The target was the HicB-like antitoxin of toxin-antitoxin system domain-containing protein.

Target sequence: MIRTYQYYAIFNFAEDGINVTFPDLPGCITCGDSVDEALLMAKEALELFLDGEPVEDIPPPQWLMPELLNLKDKAYLIEASITYY

Starting nanobody, numbered sequentially along the chain: QVQLQESGGGLVQPGGSLRLSCAASGSSSLFISMGWYRQPPGKQREWVATILSNGREEYADSVKGRFAISRDNAKNTVYLQMNDLKPEDTAVYYCNALSRGGLSWGQGTQVTVSS

Predicted starting complex, target first:
């Protein structure tokens, strides 16, 4: 069975790259050197993070776009697919 | 499967300091990130700090300026230096590690800040 999860990630554009955080999943953090790389890294980190948690411990996503605290931040909706056997 | 072992917890007075350690062992030698969470009495587990393989550190607002995360890649060990401890820092502290083999958690170490 495949379950699909969708969470917003916040991309913070810093001098040394792009930092990726998930407001609904504190501690699920990664980075990339470009938007394309950061998107790939975000998907990988999200899938690994969720696959390691019991389903009952996974916080439900908030479907509302997160408020951006910084003018240079962008929000991206990241999809993870987890296979349960 | 990565195995994580926390140490360094204990009883400390307000304003004191503790240093937690989390040693990783097992089949995976490379981590995307390692981090610390805590579960205060009667509350849900909350994130504290994370360090990425590239050395970037991120902190929860409640601990910024007081806690410092660091890593020894050769030992696959992450540390949490906790300074200016307050009663609200009392919790079981857990480390975790994210690798290509998945997310792993330690068993926890108790930190109690009390006069």
């Amino acid at each position: 069975m495949i379950r699909t999860y969708q969470y917003y990630a916040i991309f913070n554009f810093a001098e040394d790259g792009i930092n990726v955080t998930f407001p609904d999943l504190p501690g699920c953090i990664t980075c990339g050197d470009s938007v394309d790389e950061a998107l790939l890294m975000a998907k990988e980190a999200l899938e690994l993070f969720l696959d390691g948690e019991p389903v009952e411990d996974i916080p439900p996503p908030q479907w509302l776009m997160p408020e951006l605290l910084n003018l240079k931040d962008k929000a991206y909706l990241i999809e993870a697919s987890i296979t349960y056997y | 499967q990565v195995q994580l072992q926390e140490s360094g917890g204990g009883l400390v007075q307000p304003g004191g300091s503790l240093r937690l350690s989390c040693a990783a062992s097992g089949s995976s030698s490379l981590f995307i990130s390692m981090g610390w969470y805590r579960q205060p009495p009667g509350k849900q587990r909350e994130w504290v700090a994370t360090i990425l393989s590239n050395g970037r550190e991120e902190y929860a607002d409640s601990v910024k300026g007081r806690f410092a995360i660091s890593r020894d890649n050769a030992k696959n060990t992450v540390y949490l230096q906790m300074n200016d401890l307050k009663p609200e820092d009392t919790a079981v502290y857990y480390c975790n590690a994210l690798s290509r083999g998945g997310l792993s958690w330690g068993q926890g170490t108790q930190v109690t800040v009390s006069s």

All structures and changes in binding were computed, and none was confirmed by measurement.

## Trial 1: S33A

For binding to the target, S33A was predicted to be harmful. Ser33, in the binder's CDR1, had no steady target contact, yet the variant could not be placed confidently on the target. The contacts did not explain this, and the starting design remained the baseline.

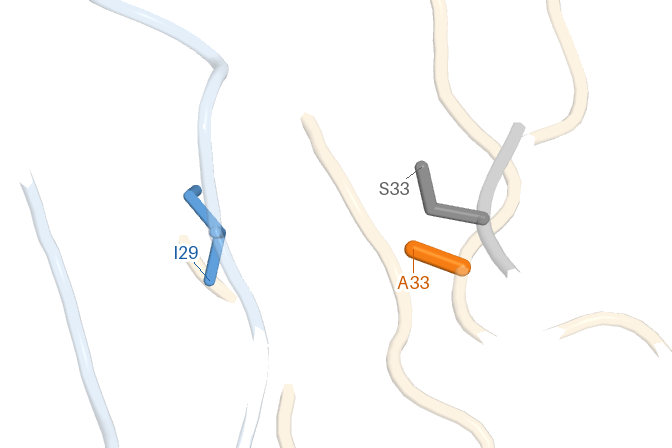
S33A near target Ile29, with the old side chain in gray, the new one in orange and target residues in blue. Each close-up shows one of several predicted models, with close polar atoms joined by dashes; the description keeps to bonds found in a majority of the models.

## Trial 2: R56E and E58Q

The predicted effect of R56E with E58Q on binding was a large reduction. In CDR2, Arg56 had hydrogen-bonded to and packed against target Asn19, while Glu58 had rested on target Ile29. No reliable complex emerged, and neither replacement could be blamed individually.

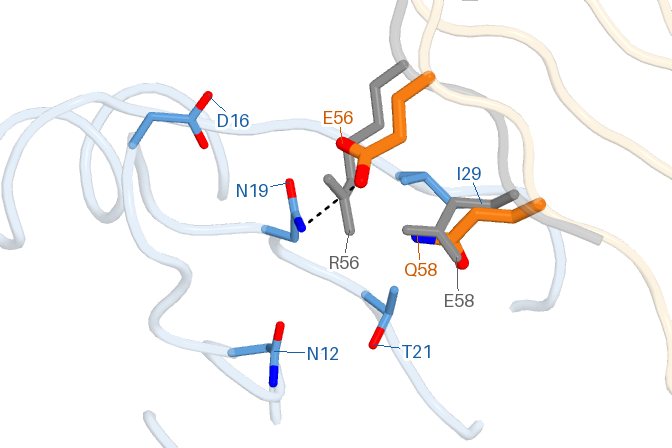
R56E and E58Q near target Asp16, Asn19, Thr21 and Ile29.

## Trial 3: I32F

I32F was expected to weaken the complex. Ile32, in CDR1, had only grazed target Thr30 and Leu48. With phenylalanine the binding position became uncertain, suggesting that hydrophobic bulk alone did not help here.

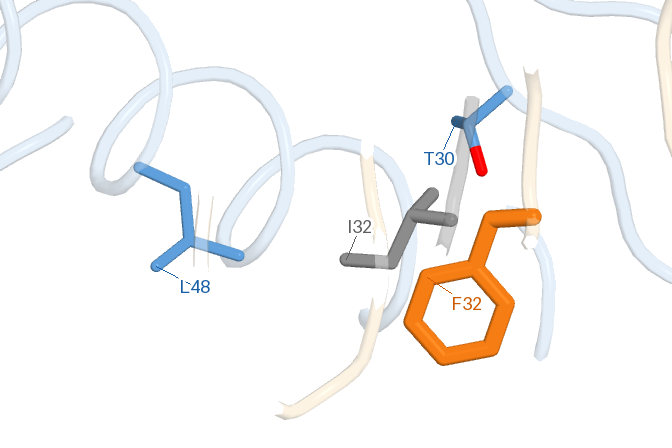
I32F beside target Thr30 and Leu48.

## Trial 4: N54Y and R56L

Against the baseline, the variant with N54Y and R56L lost on predicted affinity. Binder Asn54 had scarcely reached target Cys31, and leucine could not reproduce the hydrogen bond from Arg56 to target Asn19. That loss may have mattered, but no dependable arrangement was found, and the two effects could not be separated.

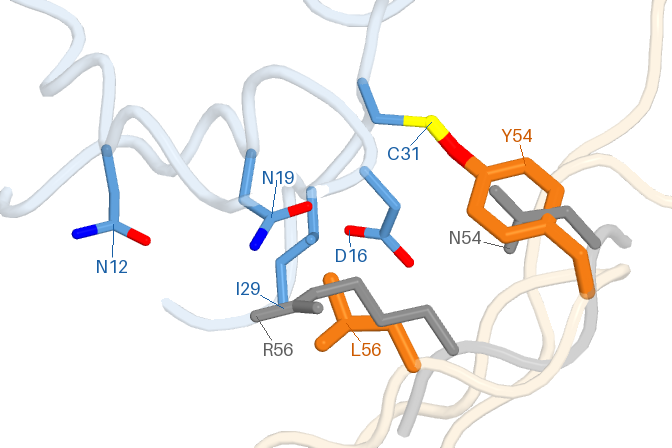
N54Y and R56L near target Asp16, Asn19 and Cys31.

## Trial 5: N54H and E58Y

Following N54H and E58Y, the complex was predicted to be more stable. Where Asn54 had made little contact, His54 hydrogen-bonded to target Asp16 and Asn19 and packed against Asp16 and Cys31. Tyr58 kept the contact with target Ile29 and extended it to Thr21, as suits a broad ring lying across a strand.

Elsewhere, binder Ile32 settled against target Thr30 and Met41, and the backbone partner of framework Tyr37 changed from target Pro26 to Gly27. Binder Leu98 and Leu103 lost their packing on target Ala45 and Phe49, respectively. The credit belonged to the pair of replacements, which entered the baseline together.

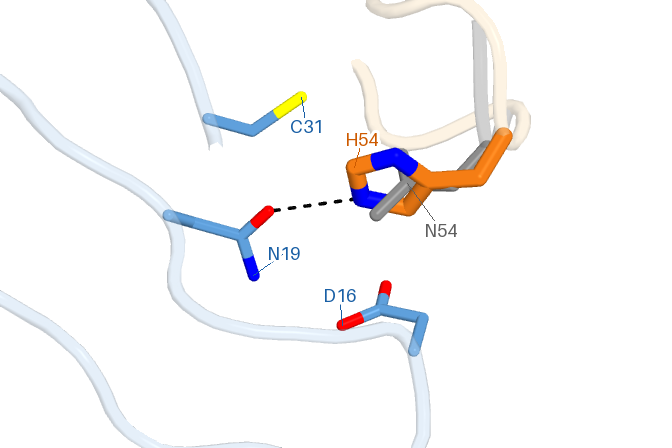
N54H with target Asp16, Asn19 and Cys31, the old binder laid onto the new pose.

## Trial 6: T50Y and Y58E

For binding, T50Y with Y58E was predicted to be very harmful. Both CDR2 residues had packed against target Ile29, and Tyr58 against Thr21 as well. The variant had no convincing placement. Crowding at position 50, loss of the ring at 58, or both could have been responsible.

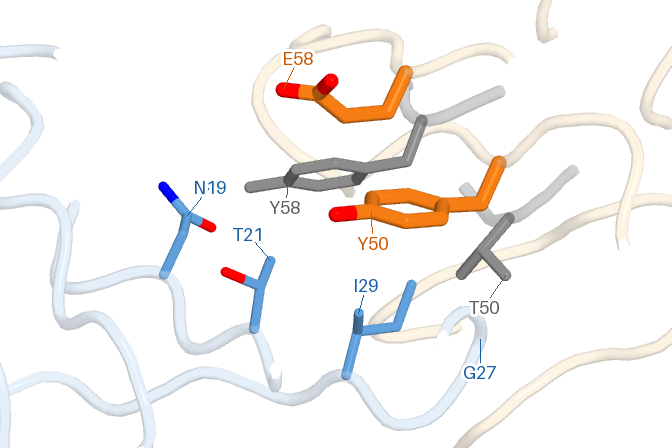
T50Y and Y58E around target Thr21 and Ile29.

## Trial 7: R100I

Judged against the baseline, the computed effect of R100I was a reduction in binding. Arg100, in CDR3, had lain against target Met41 and formed a salt bridge with Glu44. Ile100 only brushed Glu44 and Leu48. Although binder Leu98 regained target Ala45, this helix apparently suited a long, positively charged side chain better.

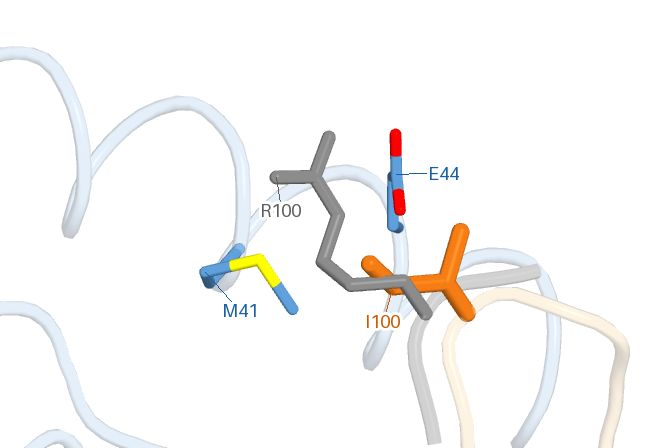
R100I beside target Met41 and Glu44.

## Trial 8: L52N and G101R

Together, L52N and G101R were expected to weaken the complex. Leu52, in CDR2, had covered target Ile29, Thr30 and Cys31, whereas Asn52 offered a hydrogen bond to Asn19 instead. In CDR3, the backbone of Gly101 had hydrogen-bonded to target Glu44, but Arg101 found no lasting partner. Framework Trp47 also lost target Ile29. Small gains elsewhere seemingly failed to offset such losses, whose individual costs remained unknown.

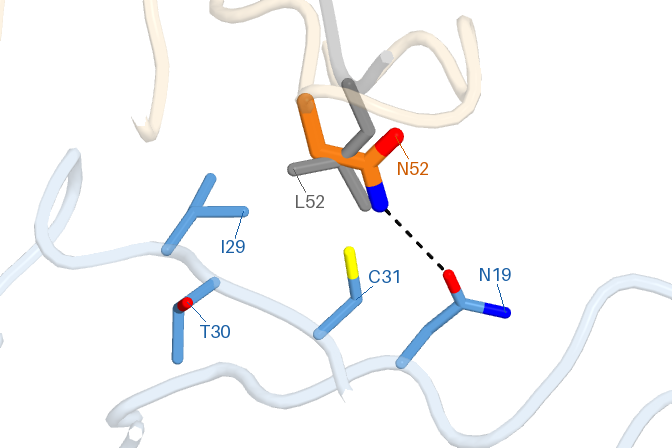
L52N with target Asn19, Ile29, Thr30 and Cys31.

## Trial 9: R56K

The R56K variant lost to the baseline on predicted affinity. Arg56 by now formed a salt bridge with target Asp16 while packing against Asn19, and Lys56 kept only the packing. Binder His54 also stopped packing on Asp16, and Ile32 left target Met41. Positive charge alone was apparently insufficient, perhaps because lysine made no polar contact here.

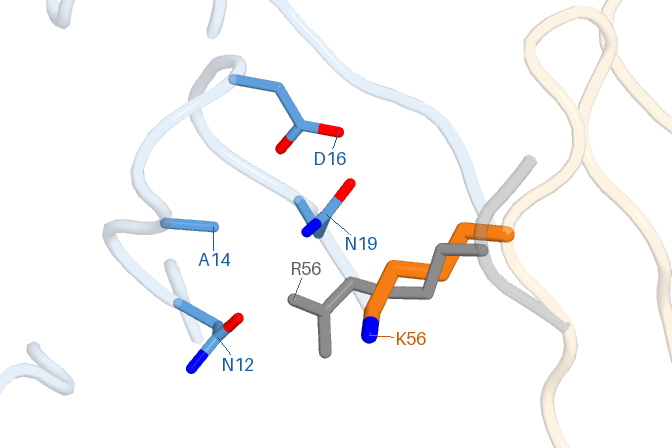
R56K near target Asp16 and Asn19.

## Trial 10: I32Y and H54F

Following I32Y and H54F, the modelled complex was about equally stable. Binder Tyr32 kept target Met41, exchanged Thr30 for Cys31 and added a hydrogen bond to Glu37. Phe54 packed against target Asp16, Asn19 and Cys31 but lacked the hydrogen bonds of histidine. A gain and a loss may have cancelled, and the baseline was retained.

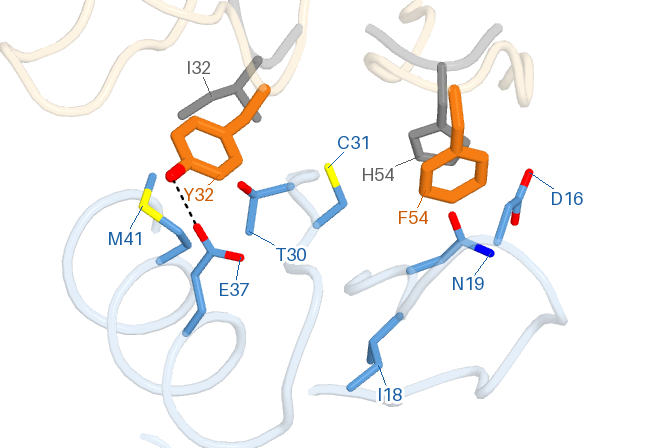
I32Y and H54F among target Asp16, Asn19, Cys31, Glu37 and Met41.

## Trial 11: I32Y

For binding, I32Y alone was predicted to be beneficial, and it joined the baseline. Whereas Ile32 had touched target Thr30 and Met41, Tyr32 packed against Cys31, Glu37 and Met41 and hydrogen-bonded to Glu37. Binder Ser33 gained a hydrogen bond to the backbone of target Ile29, and Leu98 reached Met41.

Phenylalanine had fared poorly in the starting design, so the tyrosine hydroxyl probably mattered. The result also implied that H54F had offset this gain in trial 10.

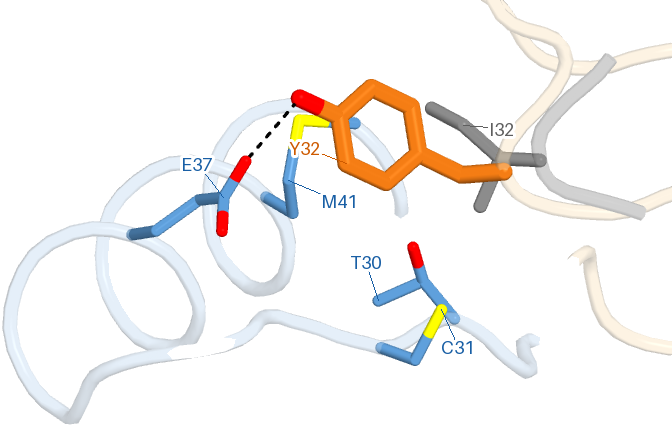
I32Y with target Thr30, Cys31, Glu37 and Met41.

## Trial 12: R56D

The predicted effect of R56D on binding was neutral. Asp56 gave up the salt bridge and brought a like charge close to target Asp16, but both it and binder Tyr58 formed hydrogen bonds to target Asn19. These may have compensated. Considered alongside R56K, this suggested that making a polar contact mattered more than the sign of the charge. Arg56 stayed in the baseline.

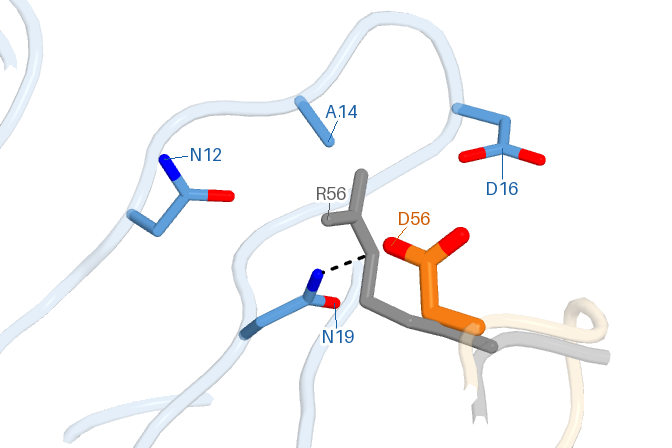
R56D near target Asp16 and Asn19.

## Trial 13: H54D and G101K

H54D with G101K was expected to weaken the complex greatly. Binder His54 had hydrogen-bonded to target Asp16 and Asn19, and the Gly101 backbone to target Glu44. No trustworthy model of the complex resulted, and this trial alone could not show which replacement was responsible.

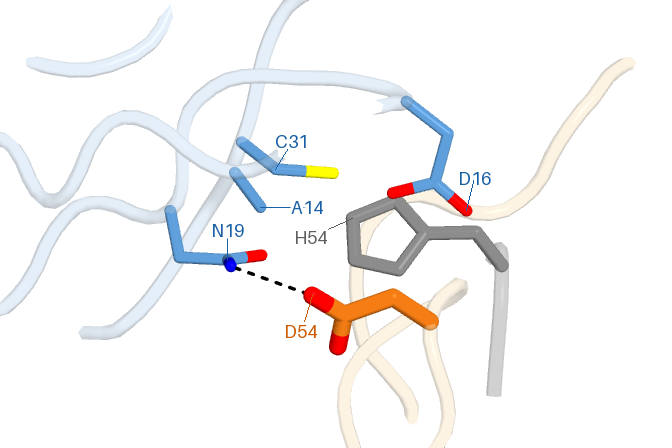
H54D near target Asp16, Asn19 and Cys31.

## Trial 14: L98F

Against the baseline, the L98F variant roughly tied on predicted affinity. In CDR3, Leu98 had packed against target Met41 and Ala45, while Phe98 lay against Ala45 and Leu48. Binder Tyr32 lost its packing on target Glu37, and Ser33 its hydrogen bond to the target backbone. The ring seemed to trade one hydrophobic contact for another, and leucine was kept.

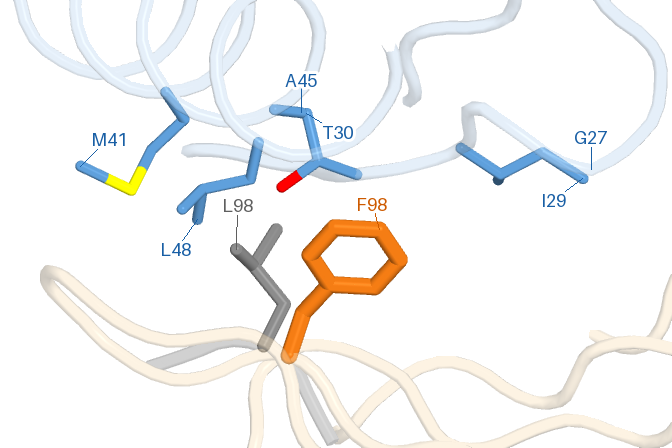
L98F beside target Met41, Ala45 and Leu48.

## Trial 15: H54D

Following H54D alone, the complex was predicted to be far less stable, and the binder could not be positioned with confidence. Aspartate removed the ring that had packed against target Asp16 and Cys31, and presumably set a negative charge against Asp16, formerly a hydrogen-bond partner. This replacement was enough to account for trial 13, leaving the effect of G101K unknown.

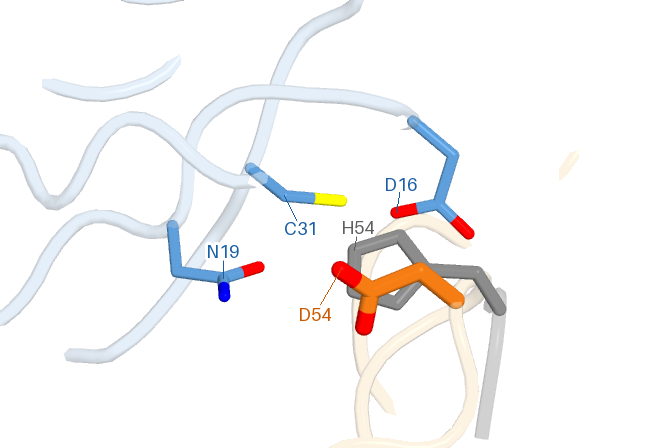
H54D with target Asp16, Asn19 and Cys31.

## Trial 16: Y32H and Y58L

For binding, Y32H with Y58L was predicted to be very harmful. Binder His32 hydrogen-bonded to target Thr30 and Glu44 and kept Met41, but lost Cys31 and Glu37. Leu58 retained target Ile29 without reaching Thr21. The binder shifted, breaking the salt bridge from Arg56 to target Asp16 and a hydrogen bond from framework Gln44 to target Asp57. The larger tyrosines may have held it in register, although their roles were not separated.

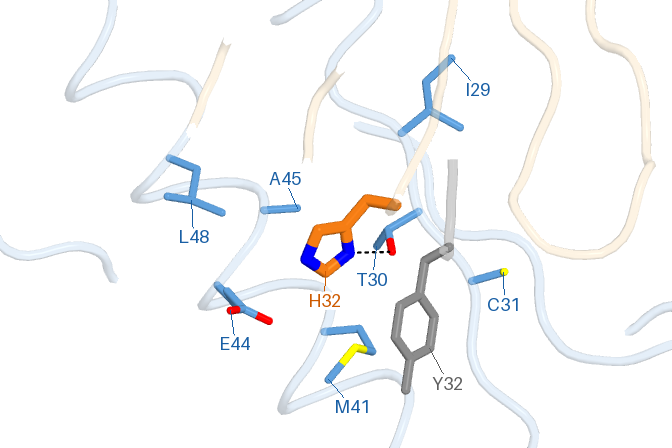
Y32H among target Thr30, Cys31, Met41 and Glu44.

## Trial 17: H54A and Y58N

The computed effect of H54A with Y58N on binding was a large reduction. Both CDR2 rings were removed, one from target Asp16, Asn19 and Cys31 and the other from Thr21 and Ile29. The way the variant bound was left unresolved, plausibly because the smaller side chains could not cover this surface.

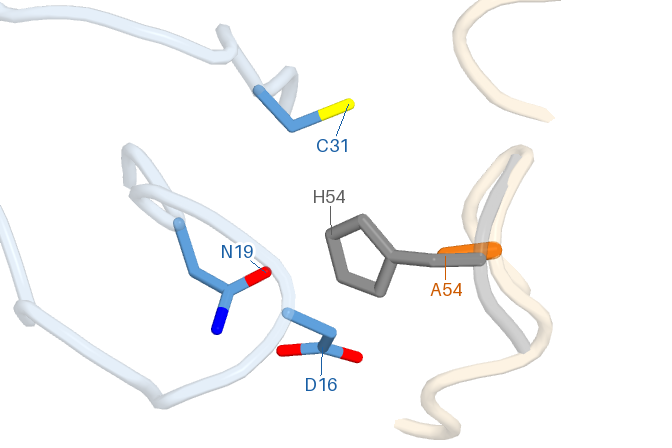
H54A near target Asp16, Asn19 and Cys31.

## Trial 18: S53R and G102S

S53R with G102S was expected to strengthen the complex. In CDR2, Ser53 had hardly touched target Cys31, whereas Arg53 packed against it and formed salt bridges with Asp33 and Glu37. In CDR3, Ser102 only skimmed target Leu48, as glycine had. Binder His54 gained a hydrogen bond to target Asp33, while Ser33 lost its bond to the Ile29 backbone. The contacts pointed toward arginine meeting an acidic patch, but neither replacement was tested alone, and both were kept.

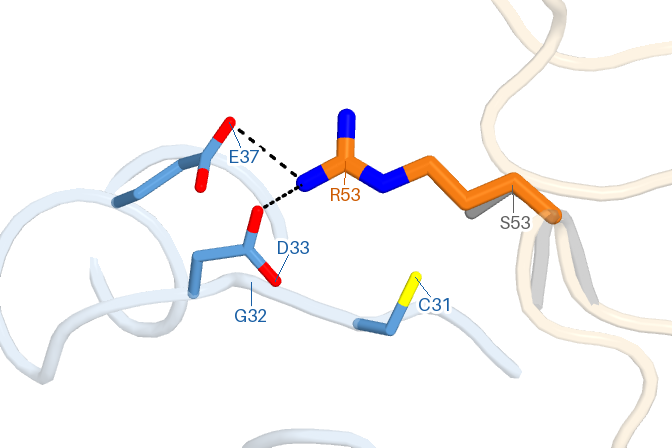
S53R with target Cys31, Asp33 and Glu37.

## The final design

The best design carried I32Y, S53R, N54H, E58Y and G102S. It was predicted to bind far better than the starting nanobody, with a confidently modelled interface.

Final sequence: QVQLQESGGGLVQPGGSLRLSCAASGSSSLFYSMGWYRQPPGKQREWVATILRHGREYYADSVKGRFAISRDNAKNTVYLQMNDLKPEDTAVYYCNALSRGSLSWGQGTQVTVSS

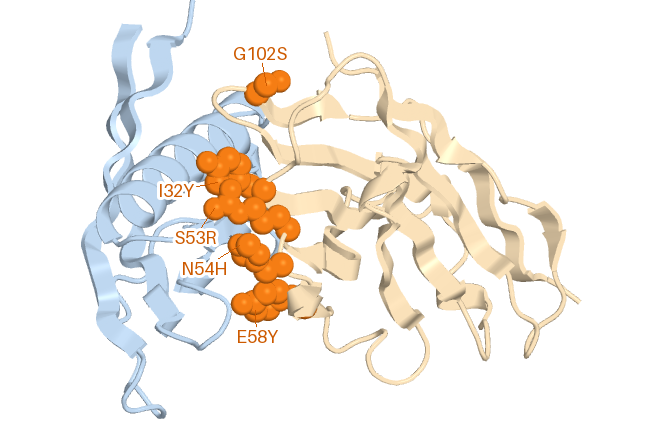
The final complex, with the target in pale blue, the binder in pale orange and the changed side chains as orange spheres.

The predictions favored covering the target strand from Ile29 to Cys31, using binder Trp47, Thr50, Leu52 and Tyr58. Around it, acidic target residues were met by hydrogen-bond donors and positive charges: Tyr32 at Glu37, Arg53 at Asp33 and Glu37, His54 at Asp16 and Asp33, and Arg100 and the Gly101 backbone at Glu44. Position 56 accepted arginine or aspartate, each with a polar contact, and position 98 accepted leucine or phenylalanine against the target helix. Framework Tyr37, Gln44 and Arg45 added contacts with target Gly27, Asp57 and Glu53, respectively.

The predictions argued most clearly against aspartate at binder position 54, and also against phenylalanine at 32, alanine at 33, lysine at 56 and isoleucine at 100. Losing Leu52, Tyr58 or Gly101 was disfavored too, though only in paired replacements. Overall, they favored side chains that both packed against this target and supplied a partner for its nearby carboxylates.